# Side-chain preferences of a nanobody against a bacterial antitoxin protein

The starting design is a 126-residue nanobody modelled against a bacterial antitoxin Xre/MbcA/ParS-like toxin-binding domain-containing protein, which it meets mainly through its CDR2 and CDR3 loops. All structures and binding outcomes here come from computation rather than experiment.

Target sequence: MNLEQCYSSDEVWKYFVKIAKHEIASAAFNTNKSILDKLKRKLKKHNDIAYVAYYLLYNDSINWIERRIPALDNLMPIECLASEELTNRLREVLLRTPL

Starting design: QVQLVESGGGLVQAGGSLRLSCAASGLTDSTRPMAWFRRAPGKEREFVAAIRLRVGATYYADSVKGRFTISRDHAKNTVSLQMNSLRPEDTAVYYCAATSALFLPSVLNPENIDYWGQGTRVTVSA

Here is the predicted structure of the unmutated complex.
């Protein structure tokens, strides 16, 4: 079963985005604002993915979005933004990423 | 069986430094967050610092930001707390803590902690 067939839903994704944004906004969380801002710029309109990727992968997230990922059939995360189907595939990879 | 063993506490003068270590055994998933909490005399446990071991993300209580640094050593399965510019109000028993939860943004809340060390005493004299 490929990841497109397993996408959890927009509702699940939006809930996880809320968690990630809340955690990053926490006073205790040590945010590298330079990396987060760069990540948001590279992901353009997909700030939701930027926050989730930063929350899950932290400072490596900026490198990860341009790395070829086996779970994405060796696409780079940033390439997945070309279509909604590939974007949902990327979202599911992130939802399955352990903390 | 998970065991957390703290070391490095002691008596130090204000302005001094100490480094605490926590040796973790029985944790089979290195992605789990680990934290330091402290309990001052007559007070409740309070969050000090946390680290998510997989990615190195760190959390600090406002009272220790810029003075304390939490770090990990993957090779030795240890988490350390470097405490600089110590103040008398840092006097407490410091506890290493770990959660069994796979994902939780709430390592800051002691009620979500599944494993506690026995604690190491830090006394900062004026």
């Amino acid at each position: 079963m490929n990841l497109e067939q397993c996408y959890s839903s927009d509702e699940v994704w939006k809930y996880f985005v809320k968690i990630a944004k809340h955690e990053i906004a926490s006073a205790a969380f040590n945010t590298n604002k330079s990396i987060l801002d760069k990540l948001k710029r590279k992901l353009k309109k997909h700030n939701d993915i930027a926050y989730v990727a930063y929350y899950l992968l932290y400072n490596d997230s900026i490198n990860w979005i341009e790395r070829r990922i086996p779970a994405l059939d060796n696409l780079m995360p940033i390439e997945c933004l070309a279509s909604e189907e590939l974007t949902n595939r990327l979202r599911e990879v992130l939802l399955r990423t352990p903390l | 069986q998970v065991q957390l063993v703290e070391s490095g506490g002691g008596l130090v003068q204000a302005g001094g430094s100490l480094r605490l270590s926590c040796a973790a055994s029985g944790l089979t998933d290195s992605t789990r967050p680990m934290a330091w909490f402290r309990r001052a005399p007559g007070k409740e446990r309070e969050f000090v610092a946390a680290i998510r071991l997989r990615v190195g993300a760190t959390y600090y209580a406002d009272s220790v930001k810029g003075r304390f640094t939490i770090s990990r050593d993957h090779a030795k399965n240890t988490v350390s707390l470097q405490m600089n510019s110590l103040r008398p109000e840092d006097t407490a028993v410091y506890y290493c803590a770990a959660t069994s939860a796979l994902f939780l943004p709430s390592v800051l809340n002691p009620e979500n902690i599944d494993y506690w060390g026995q604690g190491t005493r830090v006394t900062v004299s004026a």

Numbering is sequential along each chain, and residues belong to the binder unless marked as the target's. In CDR2, Arg52 hydrogen-bonds to the backbone of target Tyr55 and Leu56, Arg54 rests on target Leu99, and Val55 and Ala57 lie against target Tyr58. Thr58, Tyr59 and framework Tyr60 follow the target's Ala28–Asn30 loop, with Tyr59 also hydrogen-bonding to target Glu23. In CDR3, Phe103, Pro105 and Leu108 meet target Leu99, Glu23 and Ala28, respectively. Each variant is compared with its parent, the best design so far.

## 1. Arg54→Ser, Gly56→Asp

Predicted affinity after Arg54→Ser and Gly56→Asp is greatly reduced, and no reliable pose emerges. Serine may be too short to replace arginine against target Leu99, while aspartate adds charge and restricts the backbone where glycine grazed target Tyr58. The starting design remains the parent.

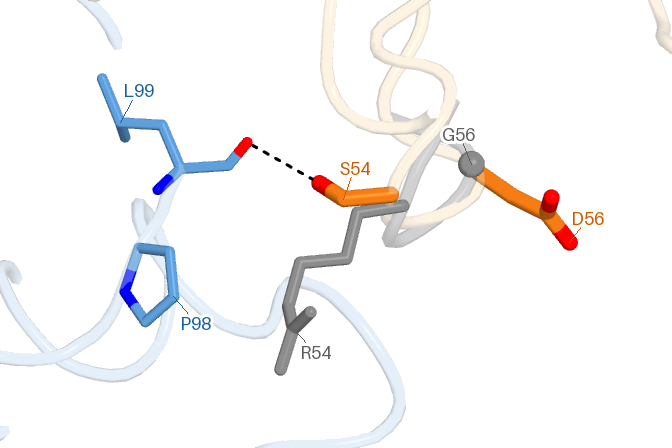
Arg54→Ser and Gly56→Asp near target Pro98 and Leu99, with old side chains gray, new ones orange and target residues blue. The close-ups each come from a single predicted structure, whose polar contacts are dashed; some don't hold up in repeat predictions, and the text doesn't count them.

## 2. Leu102→Thr, Leu104→Ile

The variant with Leu102→Thr and Leu104→Ile has higher predicted affinity and becomes the parent. Position 102 still brushes target Leu99, position 104 shifts its light contact from target Leu99 to Glu23, and Leu108 stops packing against target Ala28. These contacts do not explain the gain, though two β-branched residues might help shape CDR3.

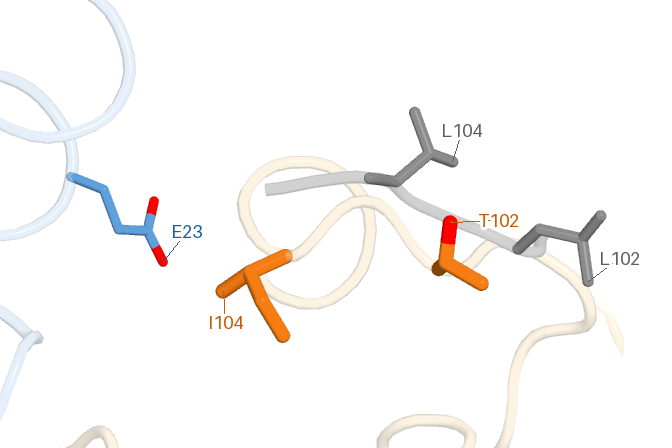
Leu104→Ile and Leu102→Thr near target Glu23, with the old binder overlaid on the new pose.

## 3. Pro33→Ala, Pro105→Arg

The predicted effect of Pro33→Ala and Pro105→Arg is to strengthen binding, and both are carried forward. Position 33 in CDR1 has no stable target contact, and position 105 only grazes target Glu23, before and after. Phe103 gains packing against target Ile19, while Tyr59 loses its contacts with target Glu23 and Arg54 loses a hydrogen bond to the target's Leu99 backbone. Removing the prolines may let the loops settle differently.

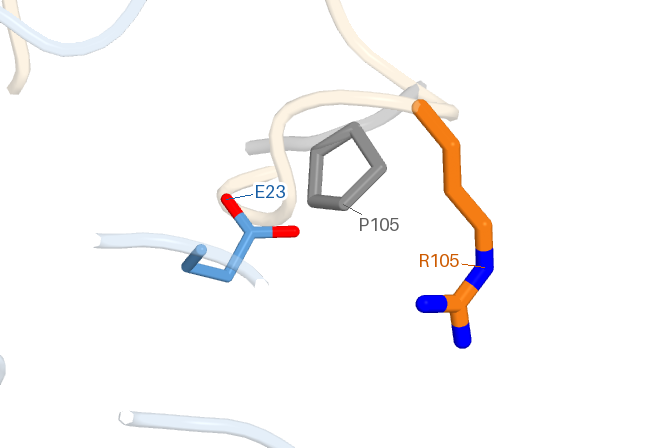
Pro105→Arg beside target Glu23.

## 4. Arg32→Tyr, Ala57→Ile, Tyr59→Phe

If Arg32→Tyr, Ala57→Ile and Tyr59→Phe are introduced, binding is predicted to weaken sharply, and the binder cannot be placed with confidence. Isoleucine may crowd target Tyr58 where alanine fits. Phenylalanine keeps the ring that covered target Ala28 and Phe29 but lacks the hydroxyl, and Arg32 in CDR1 only skimmed target Leu99.

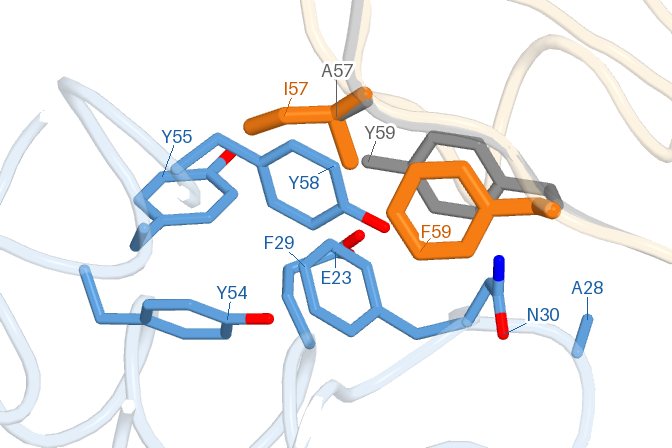
Tyr59→Phe and Ala57→Ile overlaid on the parent's pose near target Ala28, Phe29 and Tyr58.

## 5. Arg54→Asn, Phe103→Tyr

With Arg54→Asn and Phe103→Tyr, the modelled complex seems far more loosely bound, and its pose is uncertain. Asparagine probably cannot match arginine's reach across target Pro98 and Leu99. Tyrosine adds a hydroxyl that may fit poorly among target Ile19, Glu23, Tyr55 and Leu99, where Phe103 sits.

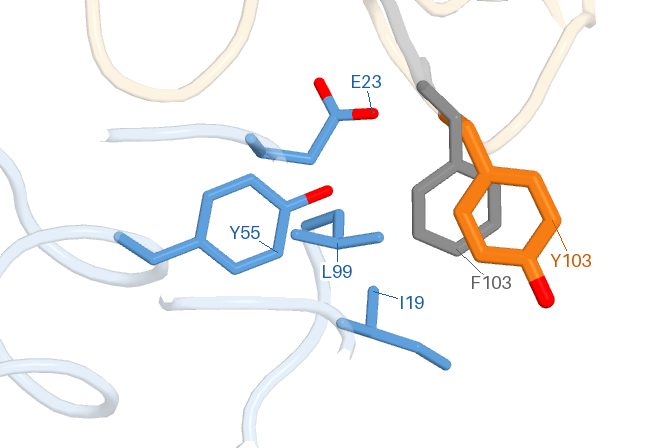
Phe103→Tyr overlaid on the parent's pose among target Ile19, Glu23, Tyr55 and Leu99.

## 6. Thr102→Arg, Arg105→Pro, Asn112→Asp

Computed affinity after Thr102→Arg, Arg105→Pro and Asn112→Asp is reduced. Arg102 only brushes target Leu99, where threonine packed, and neither Pro105 nor Asp112 holds a target contact. Ser106 gains a hydrogen bond to target Ser26, but Phe103 no longer packs against target Ile19. The lost packing may outweigh the new bond.

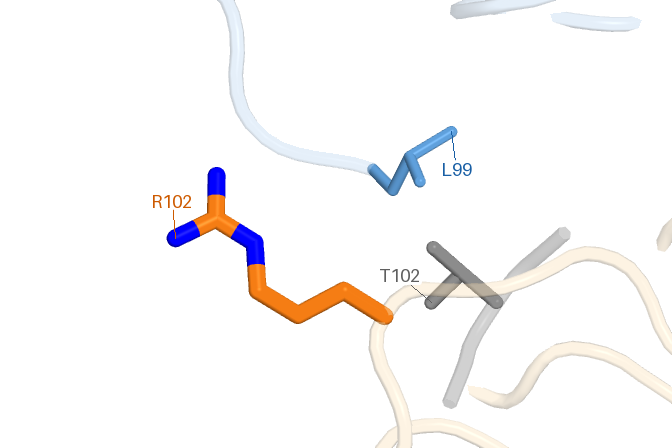
Thr102→Arg beside target Leu99.

## 7. Arg52→Asp, Phe103→Met

The variant with Arg52→Asp and Phe103→Met has much lower predicted affinity than the parent and no dependable pose. Aspartate's short, negative side chain cannot donate the hydrogen bond that Arg52 gives to the target's Tyr55 backbone. Methionine stays hydrophobic but lacks the flat ring that lay against target Ile19 and Tyr55.

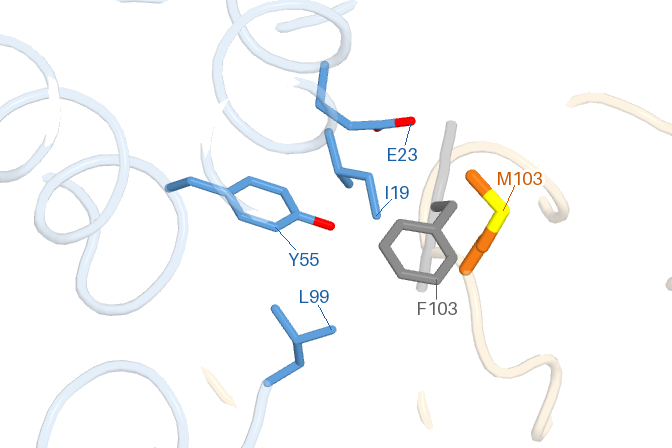
Phe103→Met overlaid on the parent's pose among target Ile19, Glu23, Tyr55 and Leu99.

## 8. Arg54→Lys, Thr102→Val, Phe103→Tyr

What Arg54→Lys, Thr102→Val and Phe103→Tyr do to predicted binding is weaken it greatly, leaving the pose unresolved. Each is conservative, yet all three replaced residues lie against target Leu99. Lysine keeps the charge without arginine's flat guanidinium group, and the other substitutions remove or add a hydroxyl, suggesting that this patch is sensitive to fine chemical detail.

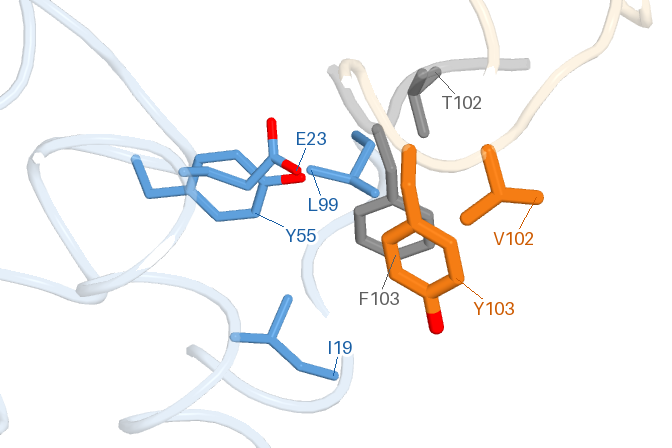
Phe103→Tyr and Thr102→Val overlaid on the parent's pose near target Ile19, Glu23, Tyr55 and Leu99.

## 9. Ala101→Ser, Leu108→Ile, Asn112→Gly

If Ala101→Ser, Leu108→Ile and Asn112→Gly enter CDR3, binding is expected to improve, and this variant becomes the parent. Ile108 lightly touches target Ala28, whereas leucine had no persistent contact. Positions 101 and 112 remain off the interface. So small a contact change explains little, and an effect on loop conformation is possible.

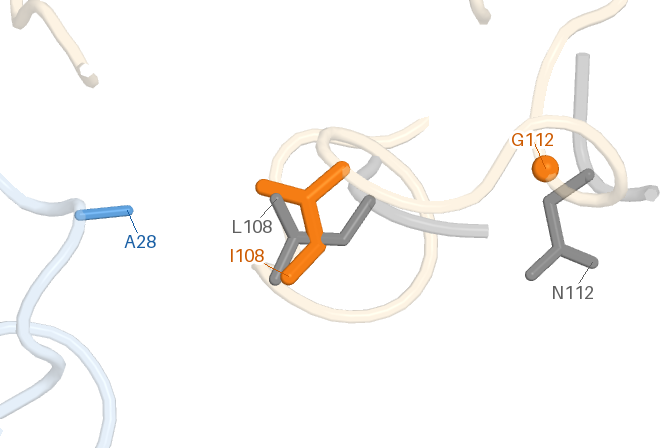
Leu108→Ile and Asn112→Gly, shown with target Ala28.

## 10. Thr58→Ile, Phe103→Ile, Ile104→Gln

With Thr58→Ile, Phe103→Ile and Ile104→Gln, the modelled complex seems more loosely bound. Ile58 keeps the backbone hydrogen bond with target Asn30 but replaces threonine's side-chain bond with packing. Position 103, only lightly engaged in this parent, loses touch with target Ile19. Gln104 trades packing against target Glu23 for contact with target Ala28 and a hydrogen bond to target Ser26, apparently without making up the difference.

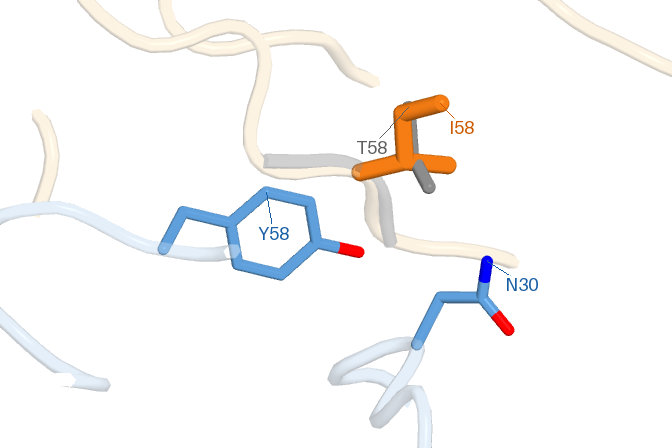
Thr58→Ile near target Asn30 and Tyr58.

## 11. Arg52→Lys, Thr58→Ser, Tyr59→Val

Predicted affinity after Arg52→Lys, Thr58→Ser and Tyr59→Val falls steeply, with no trustworthy pose. Lysine and serine can still donate hydrogen bonds, but may not reproduce the geometry of those to target Tyr55 and Asn30. Valine probably covers much less of target Ala28 and Phe29 than the tyrosine ring does.

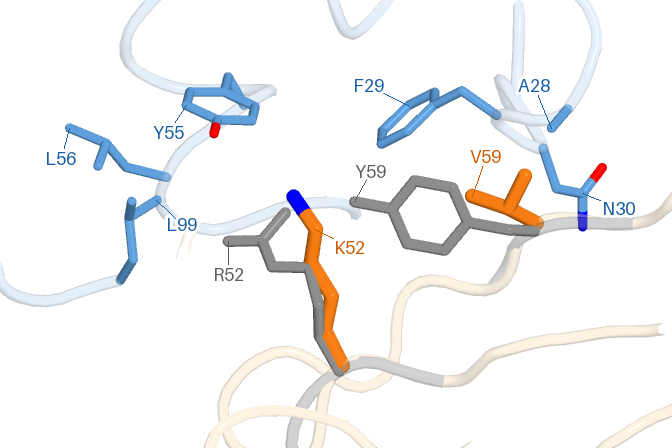
Arg52→Lys and Tyr59→Val overlaid on the parent's pose near target Ala28, Phe29, Tyr55 and Leu56.

## 12. Arg52→Leu, Arg54→Gly

The variant with Arg52→Leu and Arg54→Gly has far lower computed affinity, and its placement is unreliable. Neither replacement can supply the arginines' side-chain hydrogen bonds to the backbone of target Tyr55, Leu56 and Pro98. Glycine also has no side chain to lay against target Pro98 and Leu99, which plausibly adds to the loss.

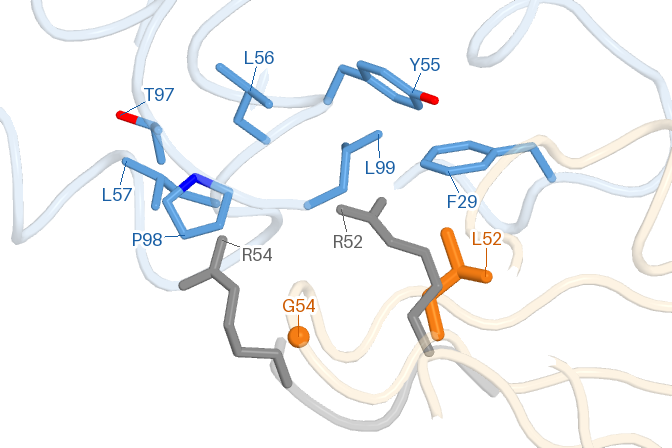
Arg54→Gly and Arg52→Leu overlaid on the parent's pose near target Tyr55, Leu56, Pro98 and Leu99.

## 13. Thr58→Asp, Phe103→Asn

The predicted effect of Thr58→Asp and Phe103→Asn is to weaken binding greatly. Asp58 keeps the hydrogen bonds to target Asn30 and adds one to target Tyr58, while Asn103 loses the ring's light contacts with target Ile19 and Tyr55. The contacts do not account for so large a drop. Partly burying a charge or losing hydrophobic bulk may contribute.

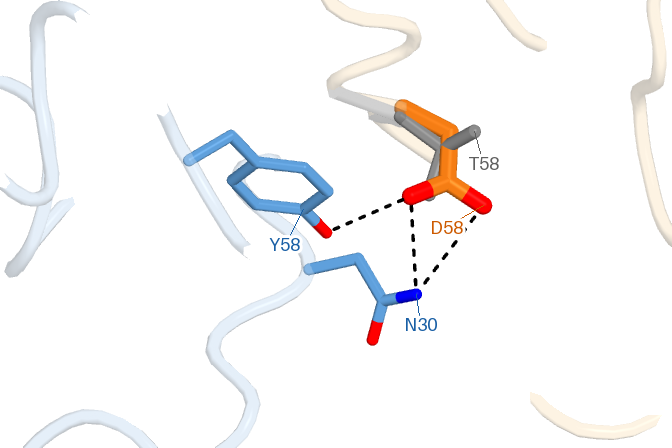
Thr58→Asp near target Asn30 and Tyr58.

## 14. Ala33→Phe, Thr102→Pro

If Ala33→Phe and Thr102→Pro are introduced, binding is expected to become much weaker. Pro102 only skims target Tyr55 and Leu99, whereas threonine packed against the latter. Position 33 still has no lasting target contact. Proline may distort CDR3, or the bulky phenylalanine may displace neighbouring loops.

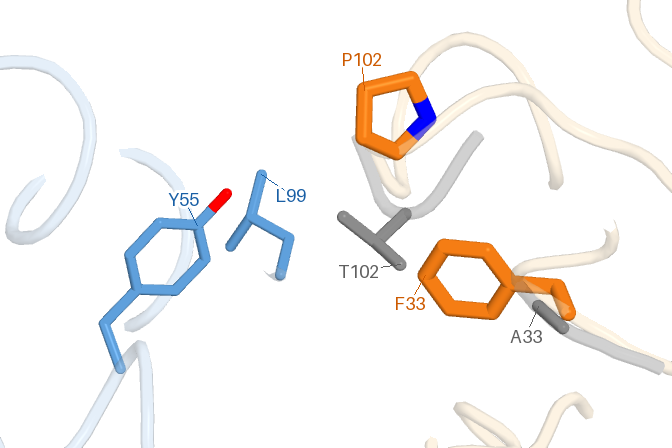
Thr102→Pro and Ala33→Phe, shown with target Tyr55 and Leu99.

## 15. Arg54→Thr, Val55→Ile

With Arg54→Thr and Val55→Ile, the modelled complex seems much more loosely bound and lacks a well-defined pose. Threonine is probably too short to bridge the target backbone at Leu56 and Pro98 as arginine does. Isoleucine's extra carbon may also disturb the fit that valine has against target Leu57 and Tyr58.

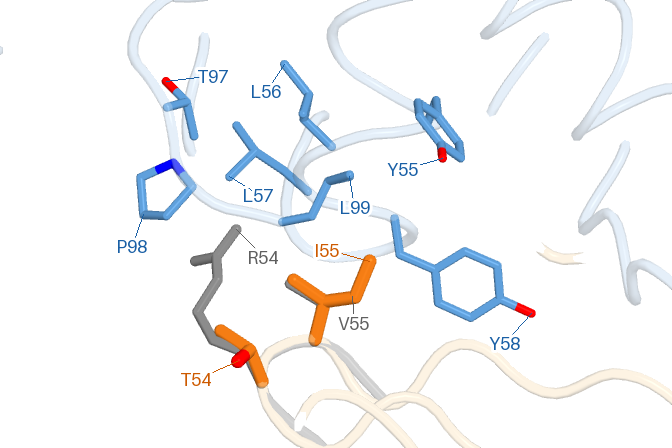
Arg54→Thr and Val55→Ile overlaid on the parent's pose near target Leu56, Leu57, Tyr58 and Pro98.

## 16. Val55→Phe, Ala57→Trp, Tyr59→Lys

Computed affinity after Val55→Phe, Ala57→Trp and Tyr59→Lys is greatly reduced, and no convincing pose is found. Large aromatics replace two small residues lying against target Tyr58, probably overfilling the space. Lysine puts a flexible, charged chain where a ring covered nonpolar target Ala28 and Phe29.

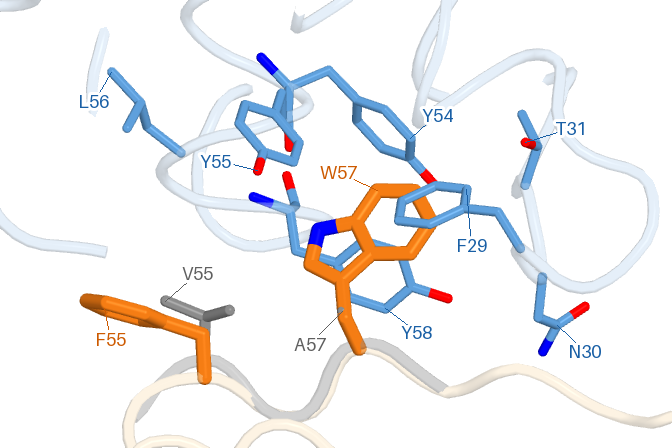
Val55→Phe and Ala57→Trp overlaid on the parent's pose near target Phe29, Asn30, Tyr55 and Tyr58.

## The best design and what the target wants

Variant 9 is the best overall and is predicted to bind far better than the starting design. It carries Pro33→Ala, Ala101→Ser, Leu102→Thr, Leu104→Ile, Pro105→Arg, Leu108→Ile and Asn112→Gly, and its interface is modelled with confidence.

Final design: QVQLVESGGGLVQAGGSLRLSCAASGLTDSTRAMAWFRRAPGKEREFVAAIRLRVGATYYADSVKGRFTISRDHAKNTVSLQMNSLRPEDTAVYYCAATSSTFIRSVINPEGIDYWGQGTRVTVSA

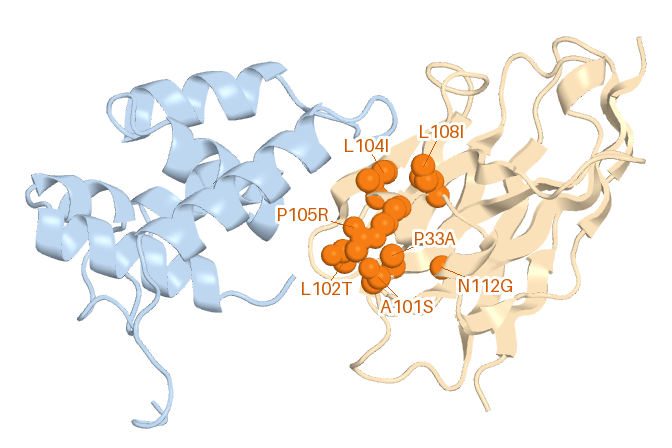
The final complex, with the target pale blue, the binder pale orange and side chains that differ from the start as orange spheres.

Because substitutions always come in groups, preferences at single positions are inferences. The predictions favor an intact CDR2. Arg52 and Arg54 offer long hydrogen-bond donors to the target backbone, and small Val55 and Ala57 fit against target Tyr58. Along the target's Ala28–Asn30 loop, Thr58 and Tyr60 pair backbone to backbone, Thr58 adds a hydroxyl bond, and Tyr59 supplies an aromatic face.

The predicted gains come from variants that alter mainly CDR3. There the models favor compact Thr102 against target Leu99, Ile104 packing and bonding through its backbone to target Glu23, and phenylalanine at 103, although its final contacts are light. They disfavor replacing either CDR2 arginine, enlarging positions 55 and 57, and giving up nonpolar contacts for extra hydrogen bonds.